# A nanobody against a Halobacteriales transcriptional regulator

Target, a transcriptional regulator from Halobacteriales (possibly one domain of it): MIDGVEEEVDMLDRHLEVLQMVVNNEPIGIVKMSNELGYDHHEIRYSLRILEEENLIEPTQQGAITTDETEAFIENWDEQIDDVRTRLTAMKIGE

Starting nanobody, numbered sequentially along the chain: QVQLQESGGGLVQPGGSLRLSCAASGTEYPLRRLGWYRQAPGKERELVASITYSGITRYAESVEGRFTISRDNVKNTLYLQMNSLKPEDTAMYYCRDFLSQSWGQGTQVTVSS

The predicted pose of the binder on its target:
Amino acid sequence: MIDGVEEEVDMLDRHLEVLQMVVNNEPIGIVKMSNELGYDHHEIRYSLRILEEENLIEPTQQGAITTDETEAFIENWDEQIDDVRTRLTAMKIGE
Amino acid sequence: QVQLQESGGGLVQPGGSLRLSCAASGTEYPLRRLGWYRQAPGKERELVASITYSGITRYAESVEGRFTISRDNVKNTLYLQMNSLKPEDTAMYYCRDFLSQSWGQGTQVTVSS
């Protein structure tokens, strides 16, 4: 049960790593991200697809770039994480 | 500002062992995914091993079976156990936090008789 949540957190970590690579290095392509992060090409491609669906990156001929929505997402992200942390903390059933 | 400091490098004979450490500071929370890179003279820096927060590991083919990456999430410390060392393992070894894209200063490993 909890192992499935941990797997999803690892996947989220990868999406954030890819997003930060684009933010700091745009425009950037899959080969360079794969070399820098150690993920396979298909893993990078999947993360880029998720980020594109969220309108946080877009493809160009020179590689992935951020959108007008990316900065606001990053600024709001920590609050969203804190809210989830609070909900998870409330799930403790021991003492 | 995540800061990383490697240690444990040195001179060792072929077949020997070394254990590298990387201490993280500048953060209140455990780091997420971490990795070891190496760079030999005249070559590009290459990823040697990585480990997720939950402990999932990946290794370069050239070191698999000989090197073991591990971490202590309480101490925010990353390790690399290097066994059966070969001359081609000679390089500067770097610790990396993938999310912040931070690097350490490196620690030299030299394998020669």

All structures and binding effects here are model predictions, and experiments might show otherwise.

## CDR3 and the binder's arginines

The sequence containing L99K was predicted to bind the target more loosely than the starting design. In CDR3, L99 had rested against target L16 and E17, whereas lysine found no stable partner. Binder L47 picked up target G38, but binder Y29, R32 and F98 each lost contact. The site seemed to prefer a nonpolar side chain, despite the acid nearby.

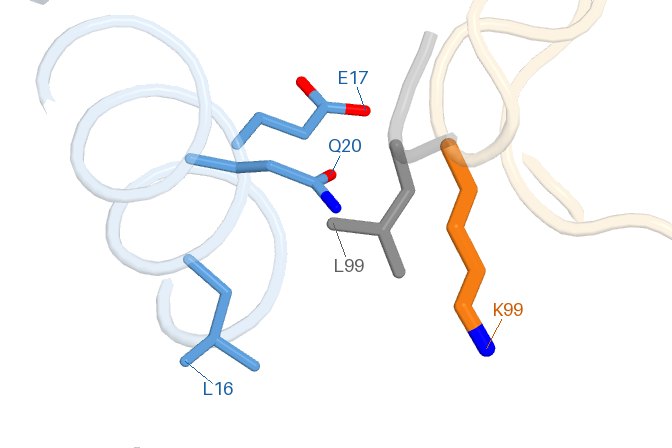
L99K near target L16, E17 and Q20, with the old side chain gray, the new one orange and target residues blue. These views use one predicted model apiece and draw its polar contacts as dashes; the description keeps to bonds found in a majority of the models.

What R32K+R96Q did, basically, was reduce predicted binding sharply. R32 in CDR1 had formed a salt bridge with target D13, and R96 in CDR3 another with target E36. The mutant could not be placed reliably on the target. Glutamine removed a charge and lysine kept one, but their effects could not be separated.

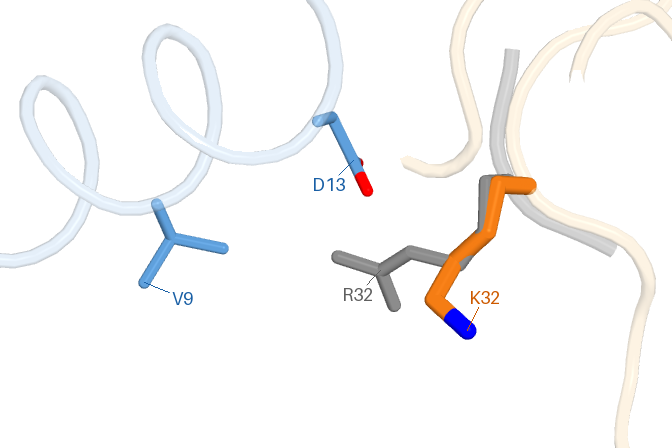
R32K beside target V9 and D13.

With R32K+R58H, the binder appeared in the model to bind far less tightly. R58 in CDR2 had lain against target Y39 and paired with target E43. Histidine, shorter and mostly neutral, would struggle to keep that salt bridge. However, no dependable complex emerged, and R32K may have contributed.

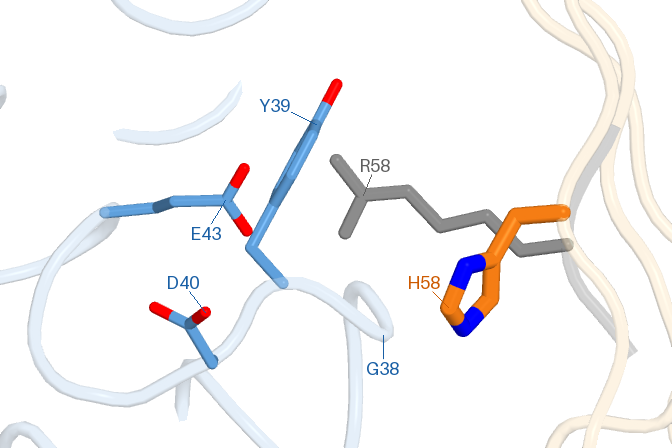
R58H near target Y39, D40 and E43.

The Y29N+F98Y mutant's predicted affinity sank below the running best. In CDR1, asparagine lost the hydrogen bond from Y29 to target R85. In CDR3, tyrosine kept the contact of F98 with target L37 but not with target E17, and binder L99 also came away from E17. Either swap could have been responsible.

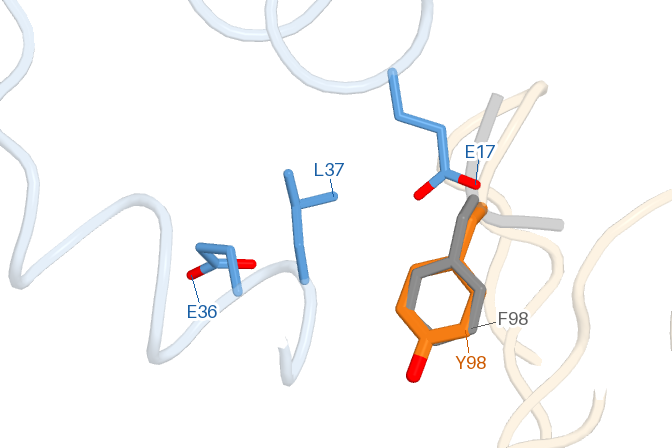
F98Y beside target E17, E36 and L37.

The R33L+R96S mutant bound the target far worse, by prediction. R33 in CDR1 had made a salt bridge with target E17 and hydrogen bonds to target Y39 and the backbone of target L37. Leucine could supply none of these, nor could serine replace the salt bridge from R96 to target E36. The binder's position became uncertain.

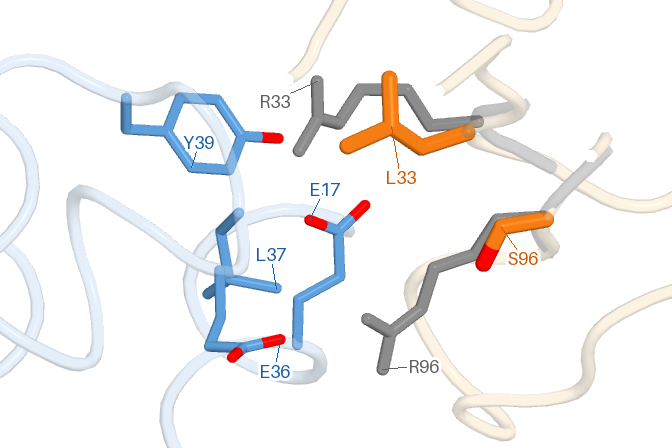
R33L+R96S laid onto the earlier design's pose, with target E17, E36, L37 and Y39.

As a result of R33K, much of the predicted affinity was lost. The charge was retained, yet the model found no convincing way to dock the mutant. Arginine's flat guanidinium group can donate hydrogen bonds in several directions, and lysine's single amine probably could not serve target E17, L37 and Y39 together.

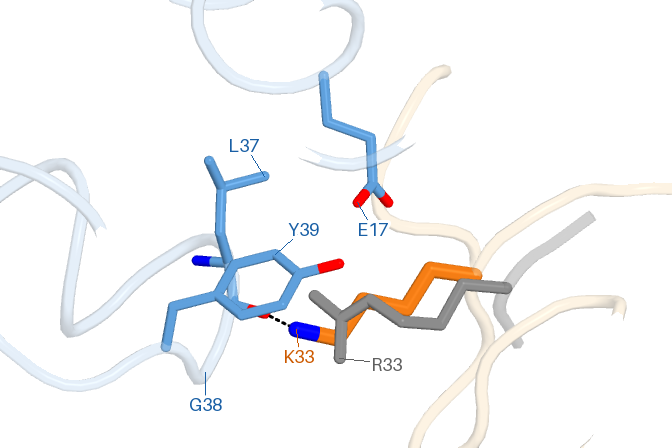
R33K among target E17, L37, G38 and Y39.

The sequence containing R58Y+Q101Y was predicted to bind much more loosely. The swaps removed the charge facing target E43 and the CDR3 glutamine that had hydrogen-bonded to the backbone of target Q20. With no trustworthy complex to inspect, neither tyrosine could be singled out.

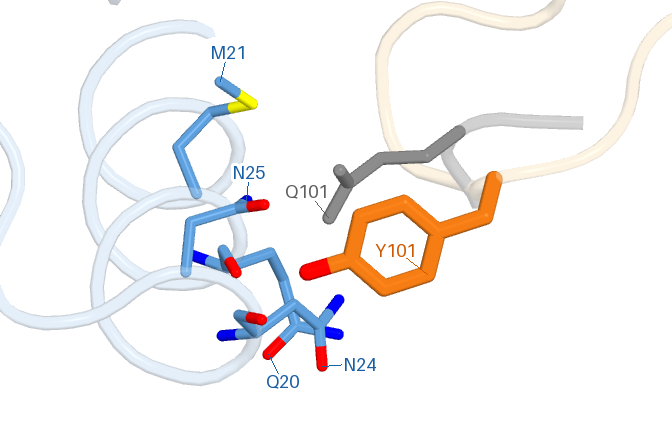
Q101Y laid onto the earlier design's pose, near target Q20, M21, N24 and N25.

## CDR2 and the patch around target L37

What R58K did, basically, was leave predicted binding about as it was. Lysine kept the salt bridge to target E43 while giving up arginine's contact with target Y39. This suggested that charge mattered most at binder position 58, in contrast to position 33. The starting design remained the running best.

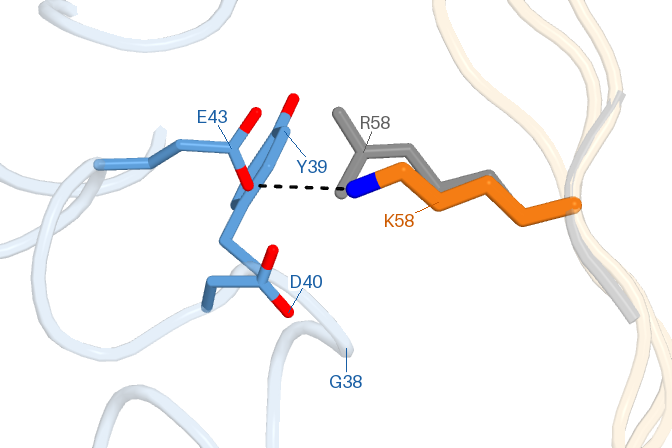
R58K near target Y39, D40 and E43.

With F98K, the binder appeared to bind far less tightly in the prediction. The phenylalanine ring had covered target L37 and E17, and without it the binder had no well-defined placement. Bringing a charge against the nonpolar L37 probably cost more than any pairing with a nearby acid could repay.

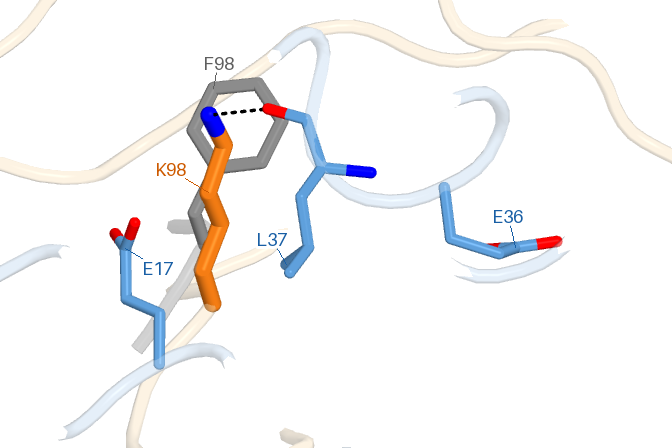
F98K beside target E17, E36 and L37.

The I56S mutant's predicted affinity rose above the running best, and the swap was carried forward. I56 in CDR2 had only grazed target D10, and serine made no lasting contact, so the contacts did not explain the gain. A small polar residue may simply have suited this acidic edge better.

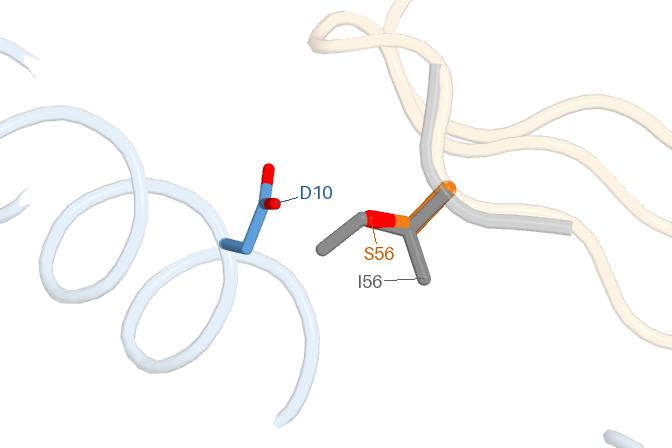
I56S near target D10.

The F98M mutant bound the target about equally, according to the model. Methionine preserved the contacts with target E17 and L37, and binder Q101 settled against target Q20. A flexible nonpolar chain apparently could do the ring's job, but the running best stayed unchanged.

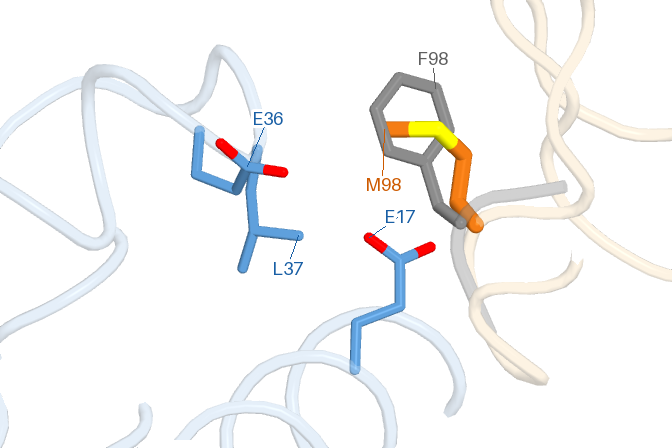
F98M beside target E17, E36 and L37.

## CDR1 and the target's R85 and D13

As a result of Y29R, predicted affinity was neither gained nor lost to any clear degree. The hydrogen bond to target R85 disappeared, and arginine found no regular partner in its place. That bond therefore seemed to contribute little. The swap was not kept.

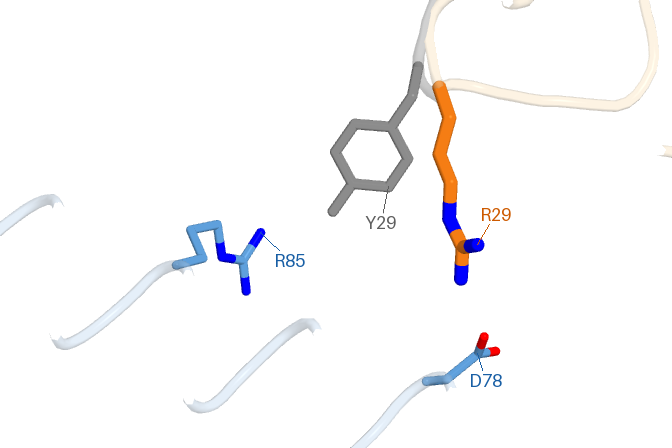
Y29R near target D78 and R85.

The sequence containing R32P was predicted to bind more tightly and became the running best. Proline gave up the salt bridge with target D13 and only brushed that residue, while binder R33 lost its close packing against target E17. The contacts offered no reason for the gain, though proline may have steadied CDR1 in a useful shape. Losing that salt bridge was thus unlikely to explain the earlier R32K pairs.

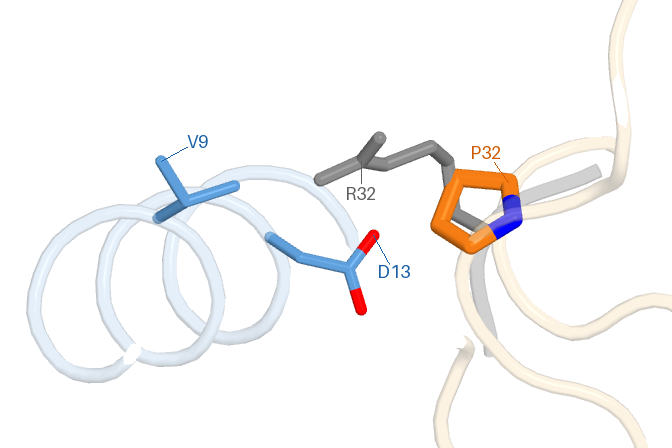
R32P beside target V9 and D13.

## CDR3 along the target's L16 to N25 stretch

What F98W+Q101L did, basically, was cut predicted binding severely. In the running best, binder Q101 lay against target Q20 and N24 and hydrogen-bonded to the Q20 backbone. A leucine side chain could form no such bond, and tryptophan may have been too bulky beside target L37. Both ideas stayed tentative, since the model could not settle on a complex.

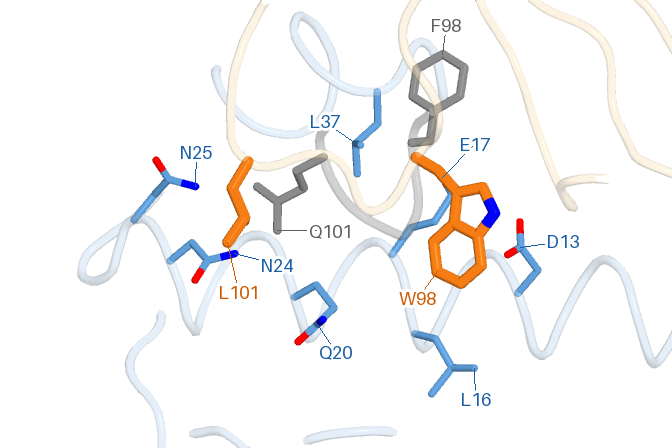
F98W+Q101L laid onto the earlier design's pose, with target residues including E17, Q20, N24 and L37.

With R58K+Q101Y, the binder appeared in the model to bind less tightly. Lysine kept the salt bridge with target E43 and traded the contact with target Y39 for a hydrogen bond to the target G38 backbone. Tyrosine touched target N24 and hydrogen-bonded to target N25, but abandoned target Q20. Because R58K alone had been neutral in an earlier design, Q101Y was the likelier cause.

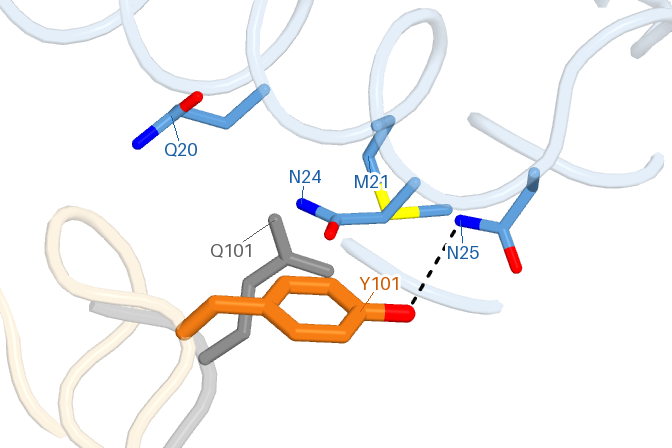
Q101Y near target Q20, M21, N24 and N25.

The S56I+L99R mutant's predicted affinity sank far below the running best. Restoring isoleucine undid an earlier gain. Arginine formed a salt bridge with target D13 and a backbone hydrogen bond to target Q20, but lost leucine's fit against target L16 and E17. Binder Q101 also exchanged its Q20 backbone bond and N24 packing for a hydrogen bond to target N24. As with L99K, charge seemed a poor substitute for leucine, although both swaps could have contributed.

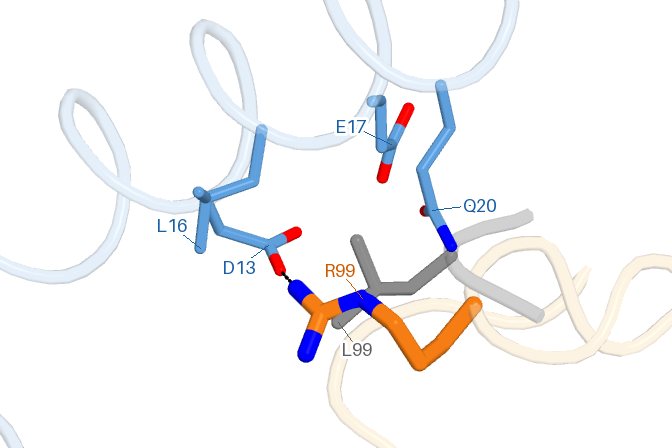
L99R among target D13, L16, E17 and Q20.

## The CDR1 loop and binder position 98

The L31P+F98M mutant bound the target better, by prediction, and both swaps were carried forward. Neither leucine nor proline at binder position 31 held a contact with the target. Methionine stayed against target L37 but not E17, and binder Q101 lost its packing with target N24, so contacts did not account for the gain. The earlier neutral F98M result hinted at a stiffening of CDR1 by proline, but L31P was never tried alone.

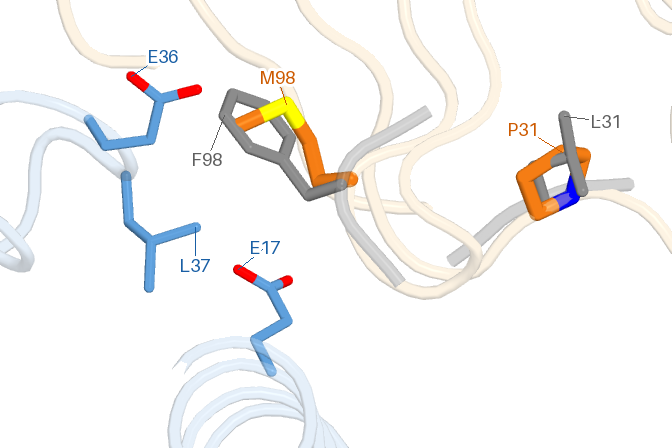
L31P+F98M, with target E17, E36 and L37.

As a result of Y29F, predicted affinity stayed about level. Removing the hydroxyl ended the hydrogen bond to target R85, and the ring leaned against that residue instead. Like Y29R, this suggested a tolerant position. Tyrosine was retained.

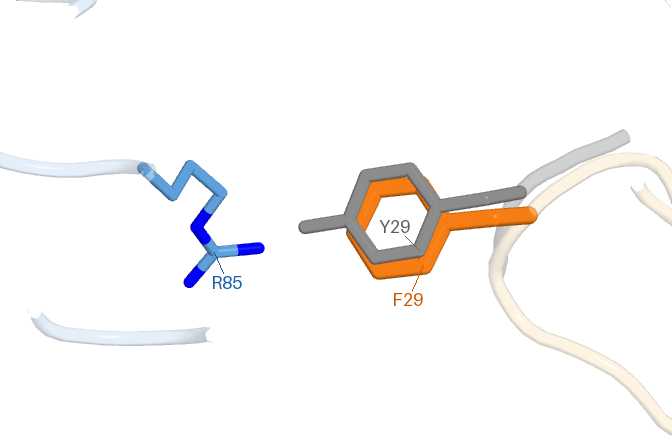
Y29F beside target R85.

## What this target wants

The overall best design carried L31P+R32P+I56S+F98M. It had a confidently modelled interface and was predicted to bind far better than the start.

Its sequence: QVQLQESGGGLVQPGGSLRLSCAASGTEYPPPRLGWYRQAPGKERELVASITYSGSTRYAESVEGRFTISRDNVKNTLYLQMNSLKPEDTAMYYCRDMLSQSWGQGTQVTVSS

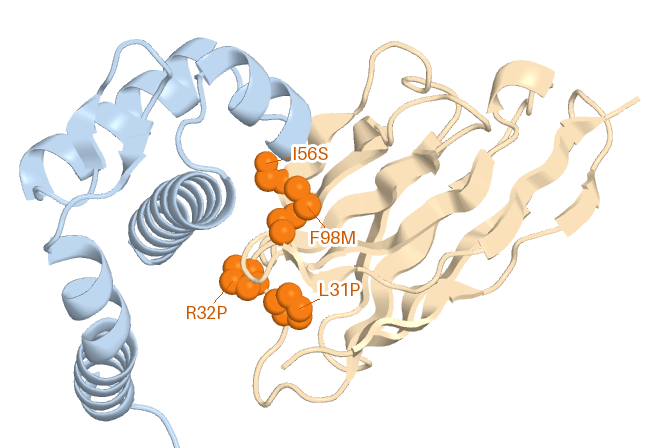
The whole final complex, with the target pale blue, the binder pale orange and the side chains that differ from the start as orange spheres.

The predictions favored positive charge at particular sites on this acidic surface. Binder position 33 needed arginine to engage target E17, Y39 and the L37 backbone, while position 58 accepted arginine or lysine opposite target E43. Binder R96, paired with target E36, looked worth keeping, though it was only changed alongside other swaps.

In CDR3, the predictions favored nonpolar side chains: methionine or phenylalanine at 98 against target L37, and leucine at 99 against target L16 and E17. Glutamine at 101 suited target Q20, on evidence from paired swaps only. Binder Y37 and S54 hydrogen-bonded to the target E36 backbone and target D10 respectively, and binder T52 touched D10, but none was varied.

Elsewhere on the binder, the predictions favored proline at 32, serine at 56 and possibly proline at 31, and tolerated tyrosine, phenylalanine or arginine at 29. They argued against positive charge at 98 or 99, lysine at 33 and, less firmly, larger rings at 98 or tyrosine or leucine at 101. Salt bridges alone were a poor guide: one mutant improved while losing its bridge to target D13, and another fell far behind despite forming one.